The target is a HicA family toxin of a type II toxin-antitoxin system from Pseudomonadota: MYNIQKKRKGKQKCLPYGYNTWQGGAVKQSEFRRWLESQGVDVTNGTNHLKLRYHDKRSVMPRHPGDEIKDTLRKAILKQLGLN

The starting design is a 94-residue minibinder: DETIEELIEGFFFMARVGEPKEVEMIANDVIDKLEELARSAKSKKALKKELQKAKKALEKKEKKSRLGKKRKKLERKYVREFRRTIREIEKNIQ

Predicted starting complex, target first:
């Protein structure tokens, strides 16, 4: 049972294919958090944000657990963490 | 626990890519942290050190910030608030 992920510059096809994002649905912040954790990103709580750490890189994500994450923010987070 | 430098770094990231409301949320976290440092500092020396870290981080990030006019205006608004809060805390150390 292997989960193979391919990373492509300029396209966000690294999200798990088991989620509704593949069917044209928007990505929830909670789903993006779970995917980040599956990739080895350390996700911890701040007051109004989540702290994201991957190797020696850091980023933040606003705390809106029911909200969809905008594509521009998601891409910026991935670039900041070196996962693009 | 999150450091003042990490919060300031997150603020400048959010100022670059976030919506105005999201920038405000992180900005409020910076203010809250500064006020927490003032309330919980173990000594005047420790507090002065933390405030110097905050000032250096702000100066460094502001110099490196390359934003359009609208985003820069919003960024400057909150940086002024951070600096004002720092100055108020410094007065109370005296």
């Amino acid at each position: 049972m292997y989960n193979i992920q391919k990373k492509r510059k300029g396209k966000q096809k690294c999200l798990p294919y088991g989620y509704n994002t593949w069917q044209g649905g928007a990505v929830k912040q909670s789903e993006f958090r779970r995917w980040l954790e599956s990739q080895g990103v350390d996700v911890t709580n701040g007051t109004n944000h989540l702290k994201l750490r991957y190797h020696d890189k850091r980023s933040v994500m606003p705390r809106h657990p029911g909200d969809e994450i905008k594509d521009t923010l998601r891409k910026a987070i991935l670039k900041q963490l070196g996962l693009n | 626990d999150e450091t003042i430098e990490e919060l300031i770094e997150g603020f400048f990231f959010m100022a670059r890519v976030g919506e105005p409301k999201e920038v405000e949320m992180i900005a409020n976290d910076v203010i809250d942290k500064l006020e927490e440092l003032a309330r919980s500092a173990k000594s005047k020396k420790a507090l002065k050190k933390e405030l110097q870290k905050a000032k250096k981080a702000l100066e460094k990030k502001e110099k490196k910030s390359r934003l359009g006019k609208k985003r820069k205006k919003l960024e400057r608004k909150y940086v002024r608030e951070f600096r004002r809060t720092i100055r108020e805390i410094e007065k109370n150390i005296q």

The site combines a nonpolar patch on the target (Val60, Pro62, Leu73, Ala76 and Ile77) with polar and basic residues, including Asn48, His49, Lys51, Arg53, Arg58 and Lys70. The binder meets it mainly with its first two helices. All structures and binding effects described here are computed, and none has been measured.

## Trial 1: G10D

G10D strengthens the modelled interaction. Gly10, in the binder's first helix, only grazes target Val60. Aspartate packs against that valine and forms a salt bridge with target Arg58. The new charge pair probably outweighs the loss of a hydrogen bond from binder Asp29 to the backbone of target Asn48. This design becomes the baseline, the running best on which edits are made.

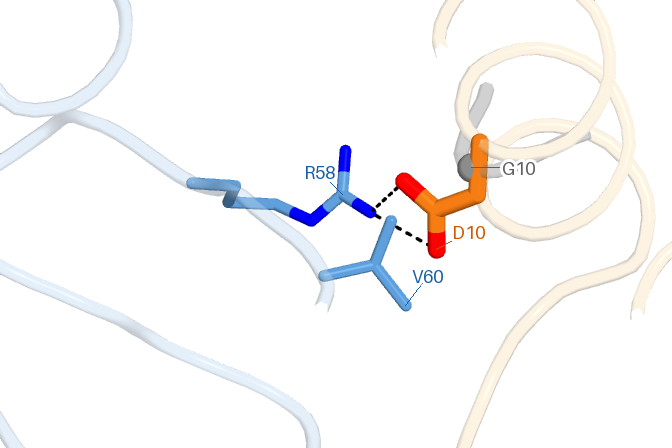
G10D, with the old side chain in gray, the new one in orange, and target Arg58 and Val60 in blue. In every panel, a dashed line is a polar contact in that particular model; the discussion ignores those that don't recur across predictions.

## Trial 2: S40K

With S40K, the design performs about the same in silico. Neither serine nor lysine at this position in the second helix makes lasting contact with the target, which plausibly explains the indifference. The edit is not kept.

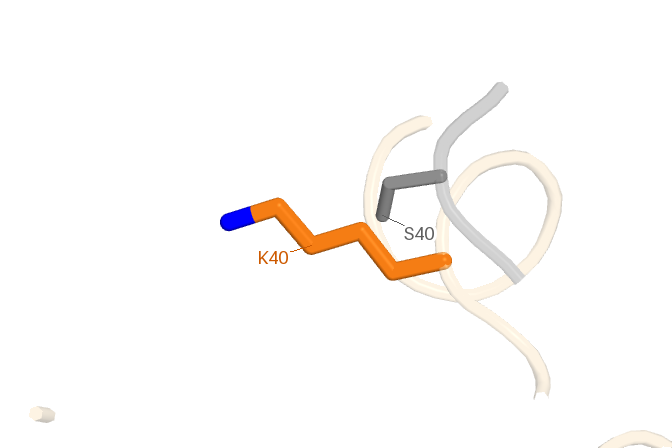
S40K, with no target residue near enough to draw.

## Trial 3: E22K

E22K makes the design far less likely to bind, by the model. Both side chains reach from the second helix to target Pro62, and binder Glu19 even gains a salt bridge with target Lys70. The contacts do not explain the drop, though a positive charge may be unwelcome near this basic surface. The baseline keeps Glu22.

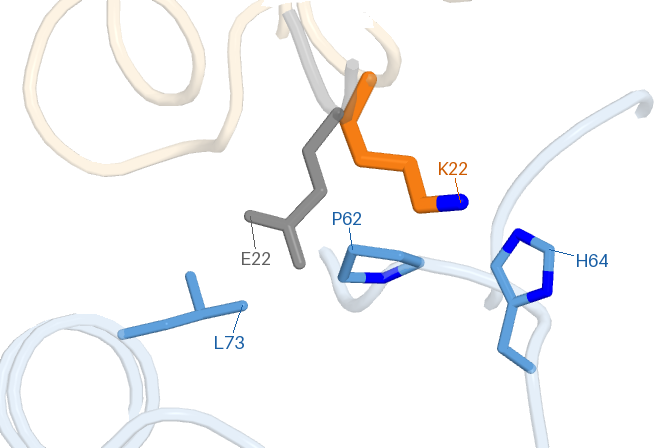
E22K beside target Pro62, His64 and Leu73.

## Trial 4: F13I+M25S

F13I+M25S greatly underperforms the baseline in silico. Binder Phe13, in the first helix, spans target Val60, Leu73, Ala76, Ile77 and Gln80. The shorter isoleucine loses the target helix and lies against its strand, at Arg58, Ser59 and Val60. In the binder's second helix, Met25 rests on target Asn48 and His64, whereas serine only brushes Asn48. Either loss of packing could be responsible, and both edits are dropped.

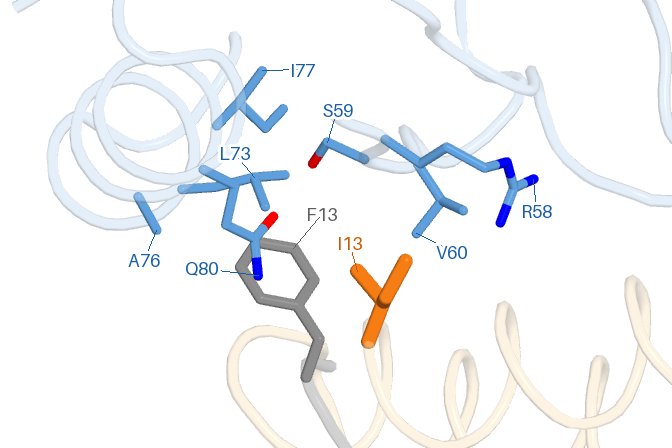
F13I among target Arg58, Ser59, Val60, Leu73, Ala76, Ile77 and Gln80.

## Trial 5: F13N

The modelled interaction gets much weaker with F13N. Asparagine hydrogen-bonds to target Gln80 and the backbone of target Arg58, but gives up the ring's contacts with target Leu73, Ala76 and Ile77. This single edit suggests that polar bonds cannot replace broad coverage of the nonpolar patch. The binder retains Phe13.

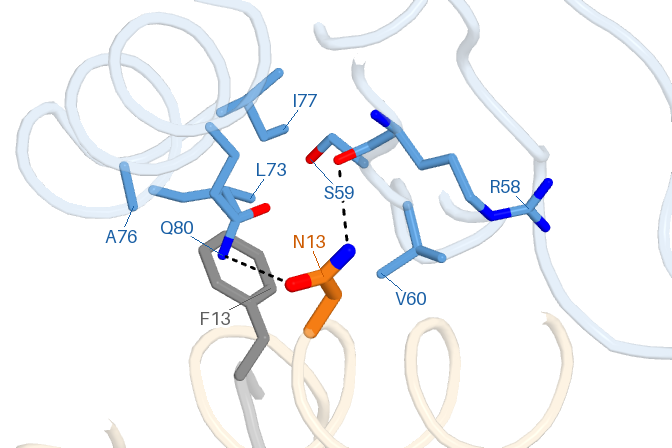
F13N with target Arg58, Val60, Leu73, Ala76, Ile77 and Gln80.

## Trial 6: D10K

D10K leaves the design less likely to bind, by the model. Lysine still lies against target Val60, but the salt bridge to target Arg58 disappears, as do those made by binder Glu6 and Glu9. A positive charge here seems to disrupt the pairing of the binder's acids with the target's arginines. Asp10 stays in the baseline.

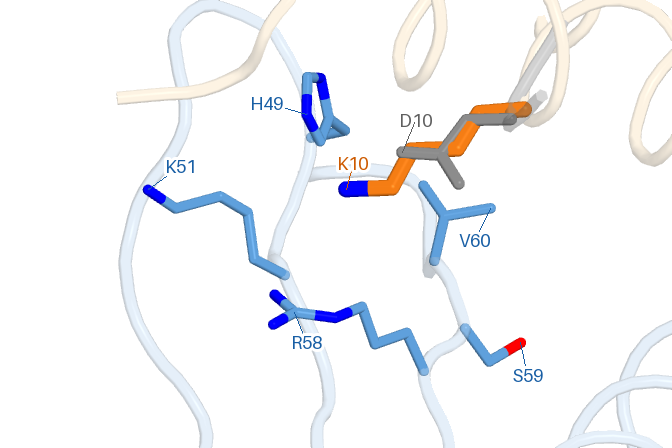
D10K near target His49, Lys51, Arg58 and Val60.

## Trial 7: E19K

In silico, E19K underperforms. Glu19, in the loop between the binder's first two helices, makes only glancing contact with target Lys70. Its replacement packs against that lysine, so like-charge repulsion is a possible cause. Binder Glu6 also loses its salt bridge with target Arg53. The edit is discarded.

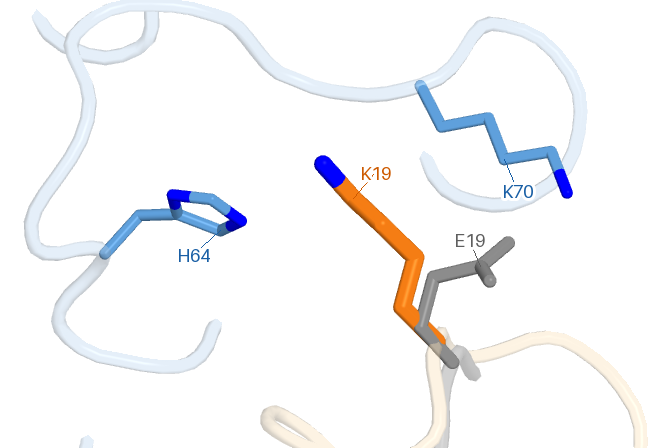
E19K beside target His64 and Lys70.

## Trial 8: V17I+K21L

V17I+K21L weakens the modelled interaction. Binder Val17, in the first helix, touches target Thr72, Leu73 and Ala76. Isoleucine loses Thr72, and nearby binder Phe13 loses target Ile77. Position 21, in the second helix, has no persistent target contact as lysine or leucine. The larger branched residue at 17 may disturb the packing, but the two edits cannot be separated. Neither is kept.

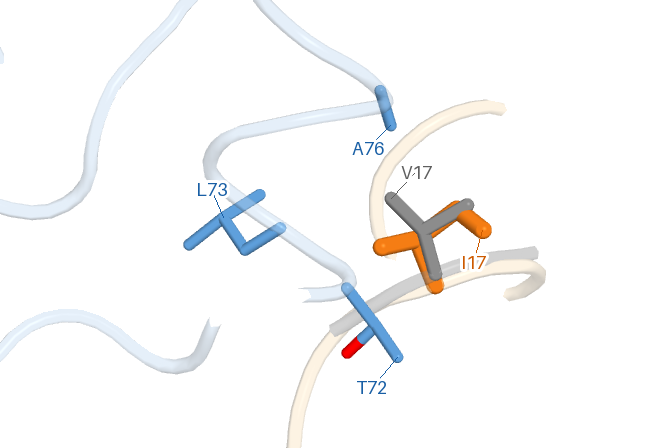
V17I facing target Thr72, Leu73 and Ala76.

## Trial 9: E2Q

After E2Q, the design is about as likely to bind, by the model. In the binder's N-terminal loop, glutamine preserves glutamate's hydrogen bond to target His49 and its contact with target Lys51. Shape and hydrogen bonding appear to matter more here than negative charge. The baseline is unchanged.

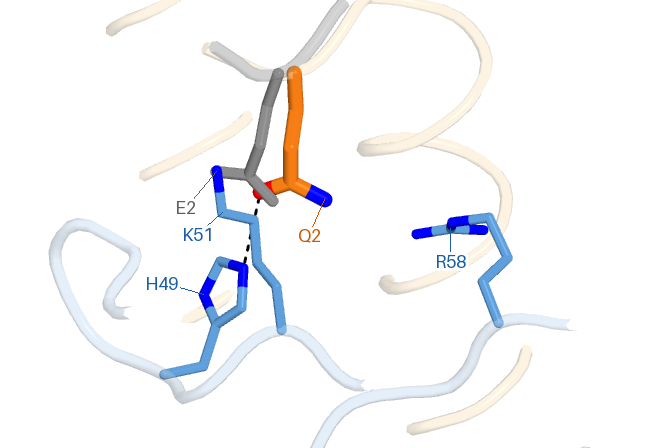
E2Q with target His49, Lys51 and Arg58.

## Trial 10: V17F+K21F

V17F+K21F roughly matches the baseline in silico. Binder Phe17 keeps valine's contacts with target Leu73 and Ala76 but not Thr72, while binder Phe21 reaches target His64, which lysine did not. The rings may each be tolerated, or their effects may cancel. The pair is not carried forward.

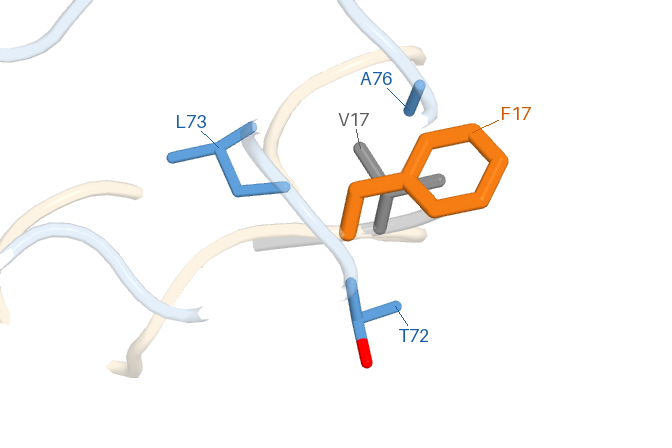
V17F facing target Thr72, Leu73 and Ala76.

## Trial 11: E22F

With E22F, the modelled interaction gets weaker. The ring sits against target Pro62 as glutamate did, while binder Asp29 loses its packing with target His49. A neutral replacement thus costs less than the earlier positive one, which suggests an electrostatic preference for glutamate even without a salt bridge. The binder keeps Glu22.

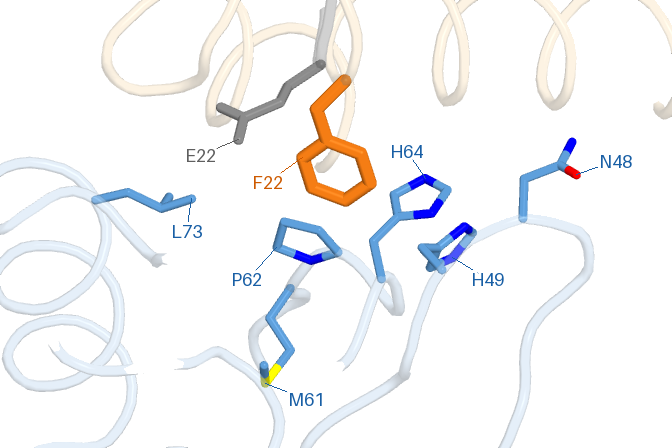
E22F among target Asn48, His49, Pro62, His64 and Leu73.

## Trial 12: E2K

By the model, the E2K design is much less likely to bind. Lysine retains the hydrogen bond to target His49 and the contact with target Lys51, but brings a positive charge close to target Arg58. Since neutral glutamine is tolerated, repulsion is a likelier cause than removal of the acid. The edit is dropped.

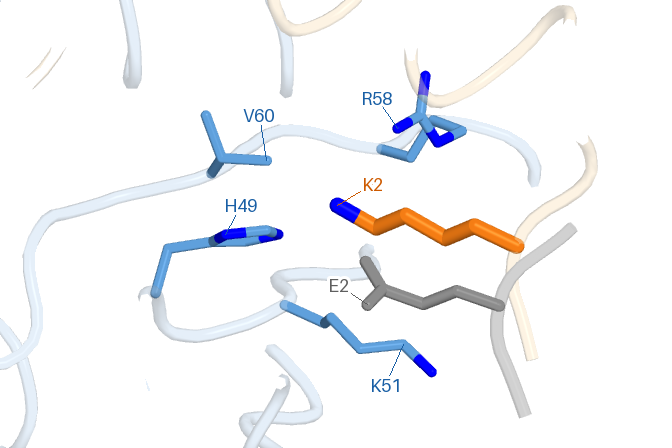
E2K near target His49, Lys51, Arg58 and Val60.

## Trial 13: E6F

E6F leaves the modelled interaction essentially unchanged. Glu6, in the binder's first helix, forms a salt bridge with target Arg53 and lies along target Arg58. Phenylalanine keeps only the Arg58 contact, so the bridge seems dispensable. The baseline retains Glu6.

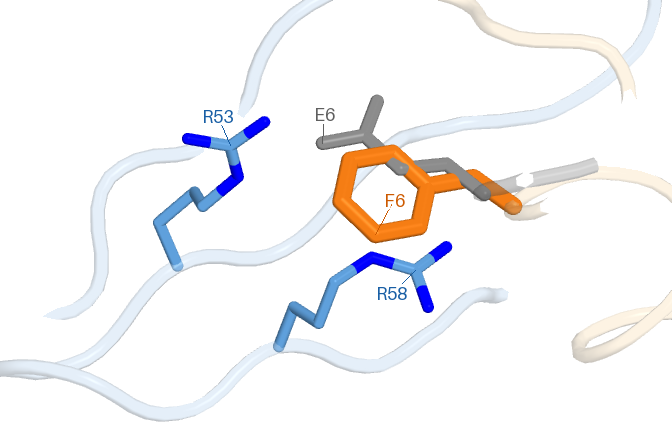
E6F beside target Arg53 and Arg58.

## Trial 14: M14I+K49A

M14I+K49A greatly outperforms the baseline in silico. In the binder's first helix, Met14 touches target Leu73, whereas isoleucine settles against target Val60 and Pro62. Contacts along the second helix change too: binder Glu22 gains target His64, binder Ile26 gains target Pro62, and binder Asp29 recovers its hydrogen bond to the backbone of target Asn48. Binder Met25 loses target His64, and binder Glu6 its salt bridge.

Binder position 49, in the third helix, makes no lasting target contact before or after. A snug fit of the branched isoleucine is therefore the more visible explanation, although neither edit is tested alone. Both enter the baseline.

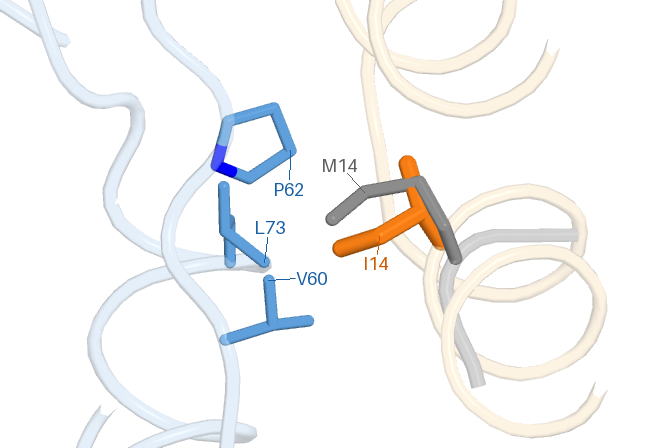
M14I with target Val60, Pro62 and Leu73.

## Trial 15: F13Y+V17K

F13Y+V17K is far less likely to bind, by the model. Binder Phe13 and Val17 both cover target Leu73 and Ala76 in the baseline. The edited binder cannot be placed reliably, so its contacts are unknown. Burying a hydroxyl or a charge against this nonpolar surface could be costly, but the blame cannot be divided. Neither edit is kept.

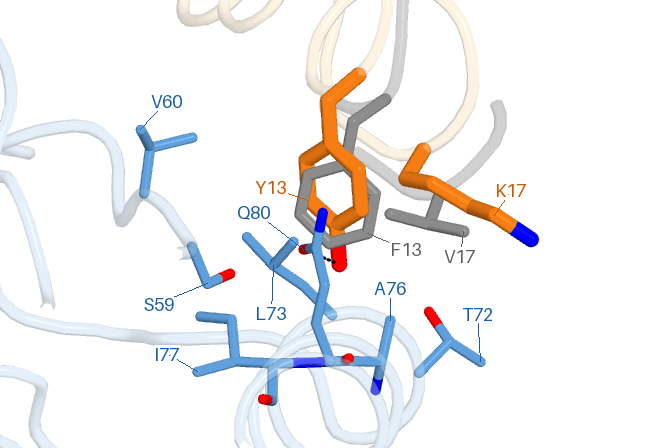
F13Y+V17K with target Val60, Thr72, Leu73, Ala76, Ile77 and Gln80.

## Trial 16: E2W

E2W makes the modelled interaction much weaker. Tryptophan spreads over target Thr44, His49, Leu50 and Lys51, but lacks the hydrogen bond to His49 that glutamate and glutamine make. The wider contact apparently fails to offset the missing bond or the added bulk. The baseline stands.

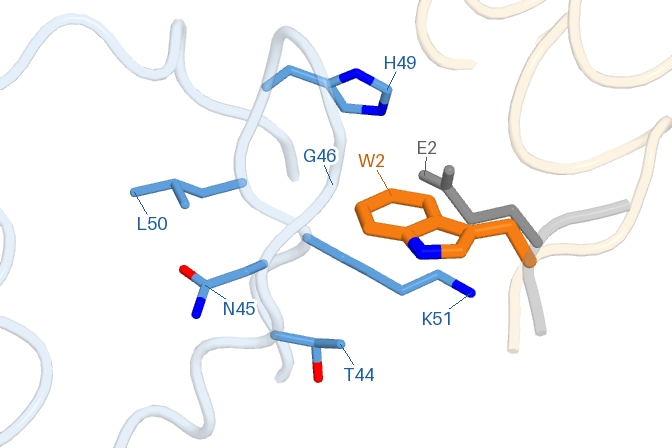
E2W among target Thr44, His49, Leu50 and Lys51.

## The final design

The best design carries G10D+M14I+K49A. Its interface is confidently predicted, and it far outperforms the starting design in silico.

Its sequence is: DETIEELIEDFFFIARVGEPKEVEMIANDVIDKLEELARSAKSKKALKAELQKAKKALEKKEKKSRLGKKRKKLERKYVREFRRTIREIEKNIQ

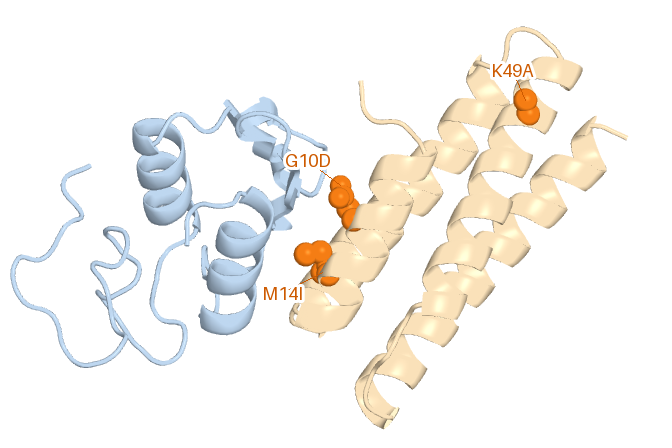
The final complex, with the target in pale blue, the binder in pale orange and the side chains changed from the start as orange spheres.

## What the target wants from a binder

The predictions favor a nonpolar core on the binder's first helix. Phe13 spans the target's strand and helix, Ile14 (tested only alongside K49A) meets target Val60 and Pro62, and Val17 covers target Leu73 and Ala76. Designs with smaller or more polar residues at binder position 13 fare much worse, and those with larger residues at 17 show no gain.

Around that core, they favor acids at binder position 10, opposite target Arg58, and position 22, beside target Pro62. Binder position 2 suits glutamate or glutamine, hydrogen-bonded to target His49. Binder Glu9, Ile26 and Asp29 add a salt bridge, packing and hydrogen bonds respectively, though no trial varies them, while positions 6 and 40 tolerate the edits tried. The predictions argue against lysine at binder positions 2, 10, 19 and 22, near this already basic surface, and against large aromatic rings at 2 and 22.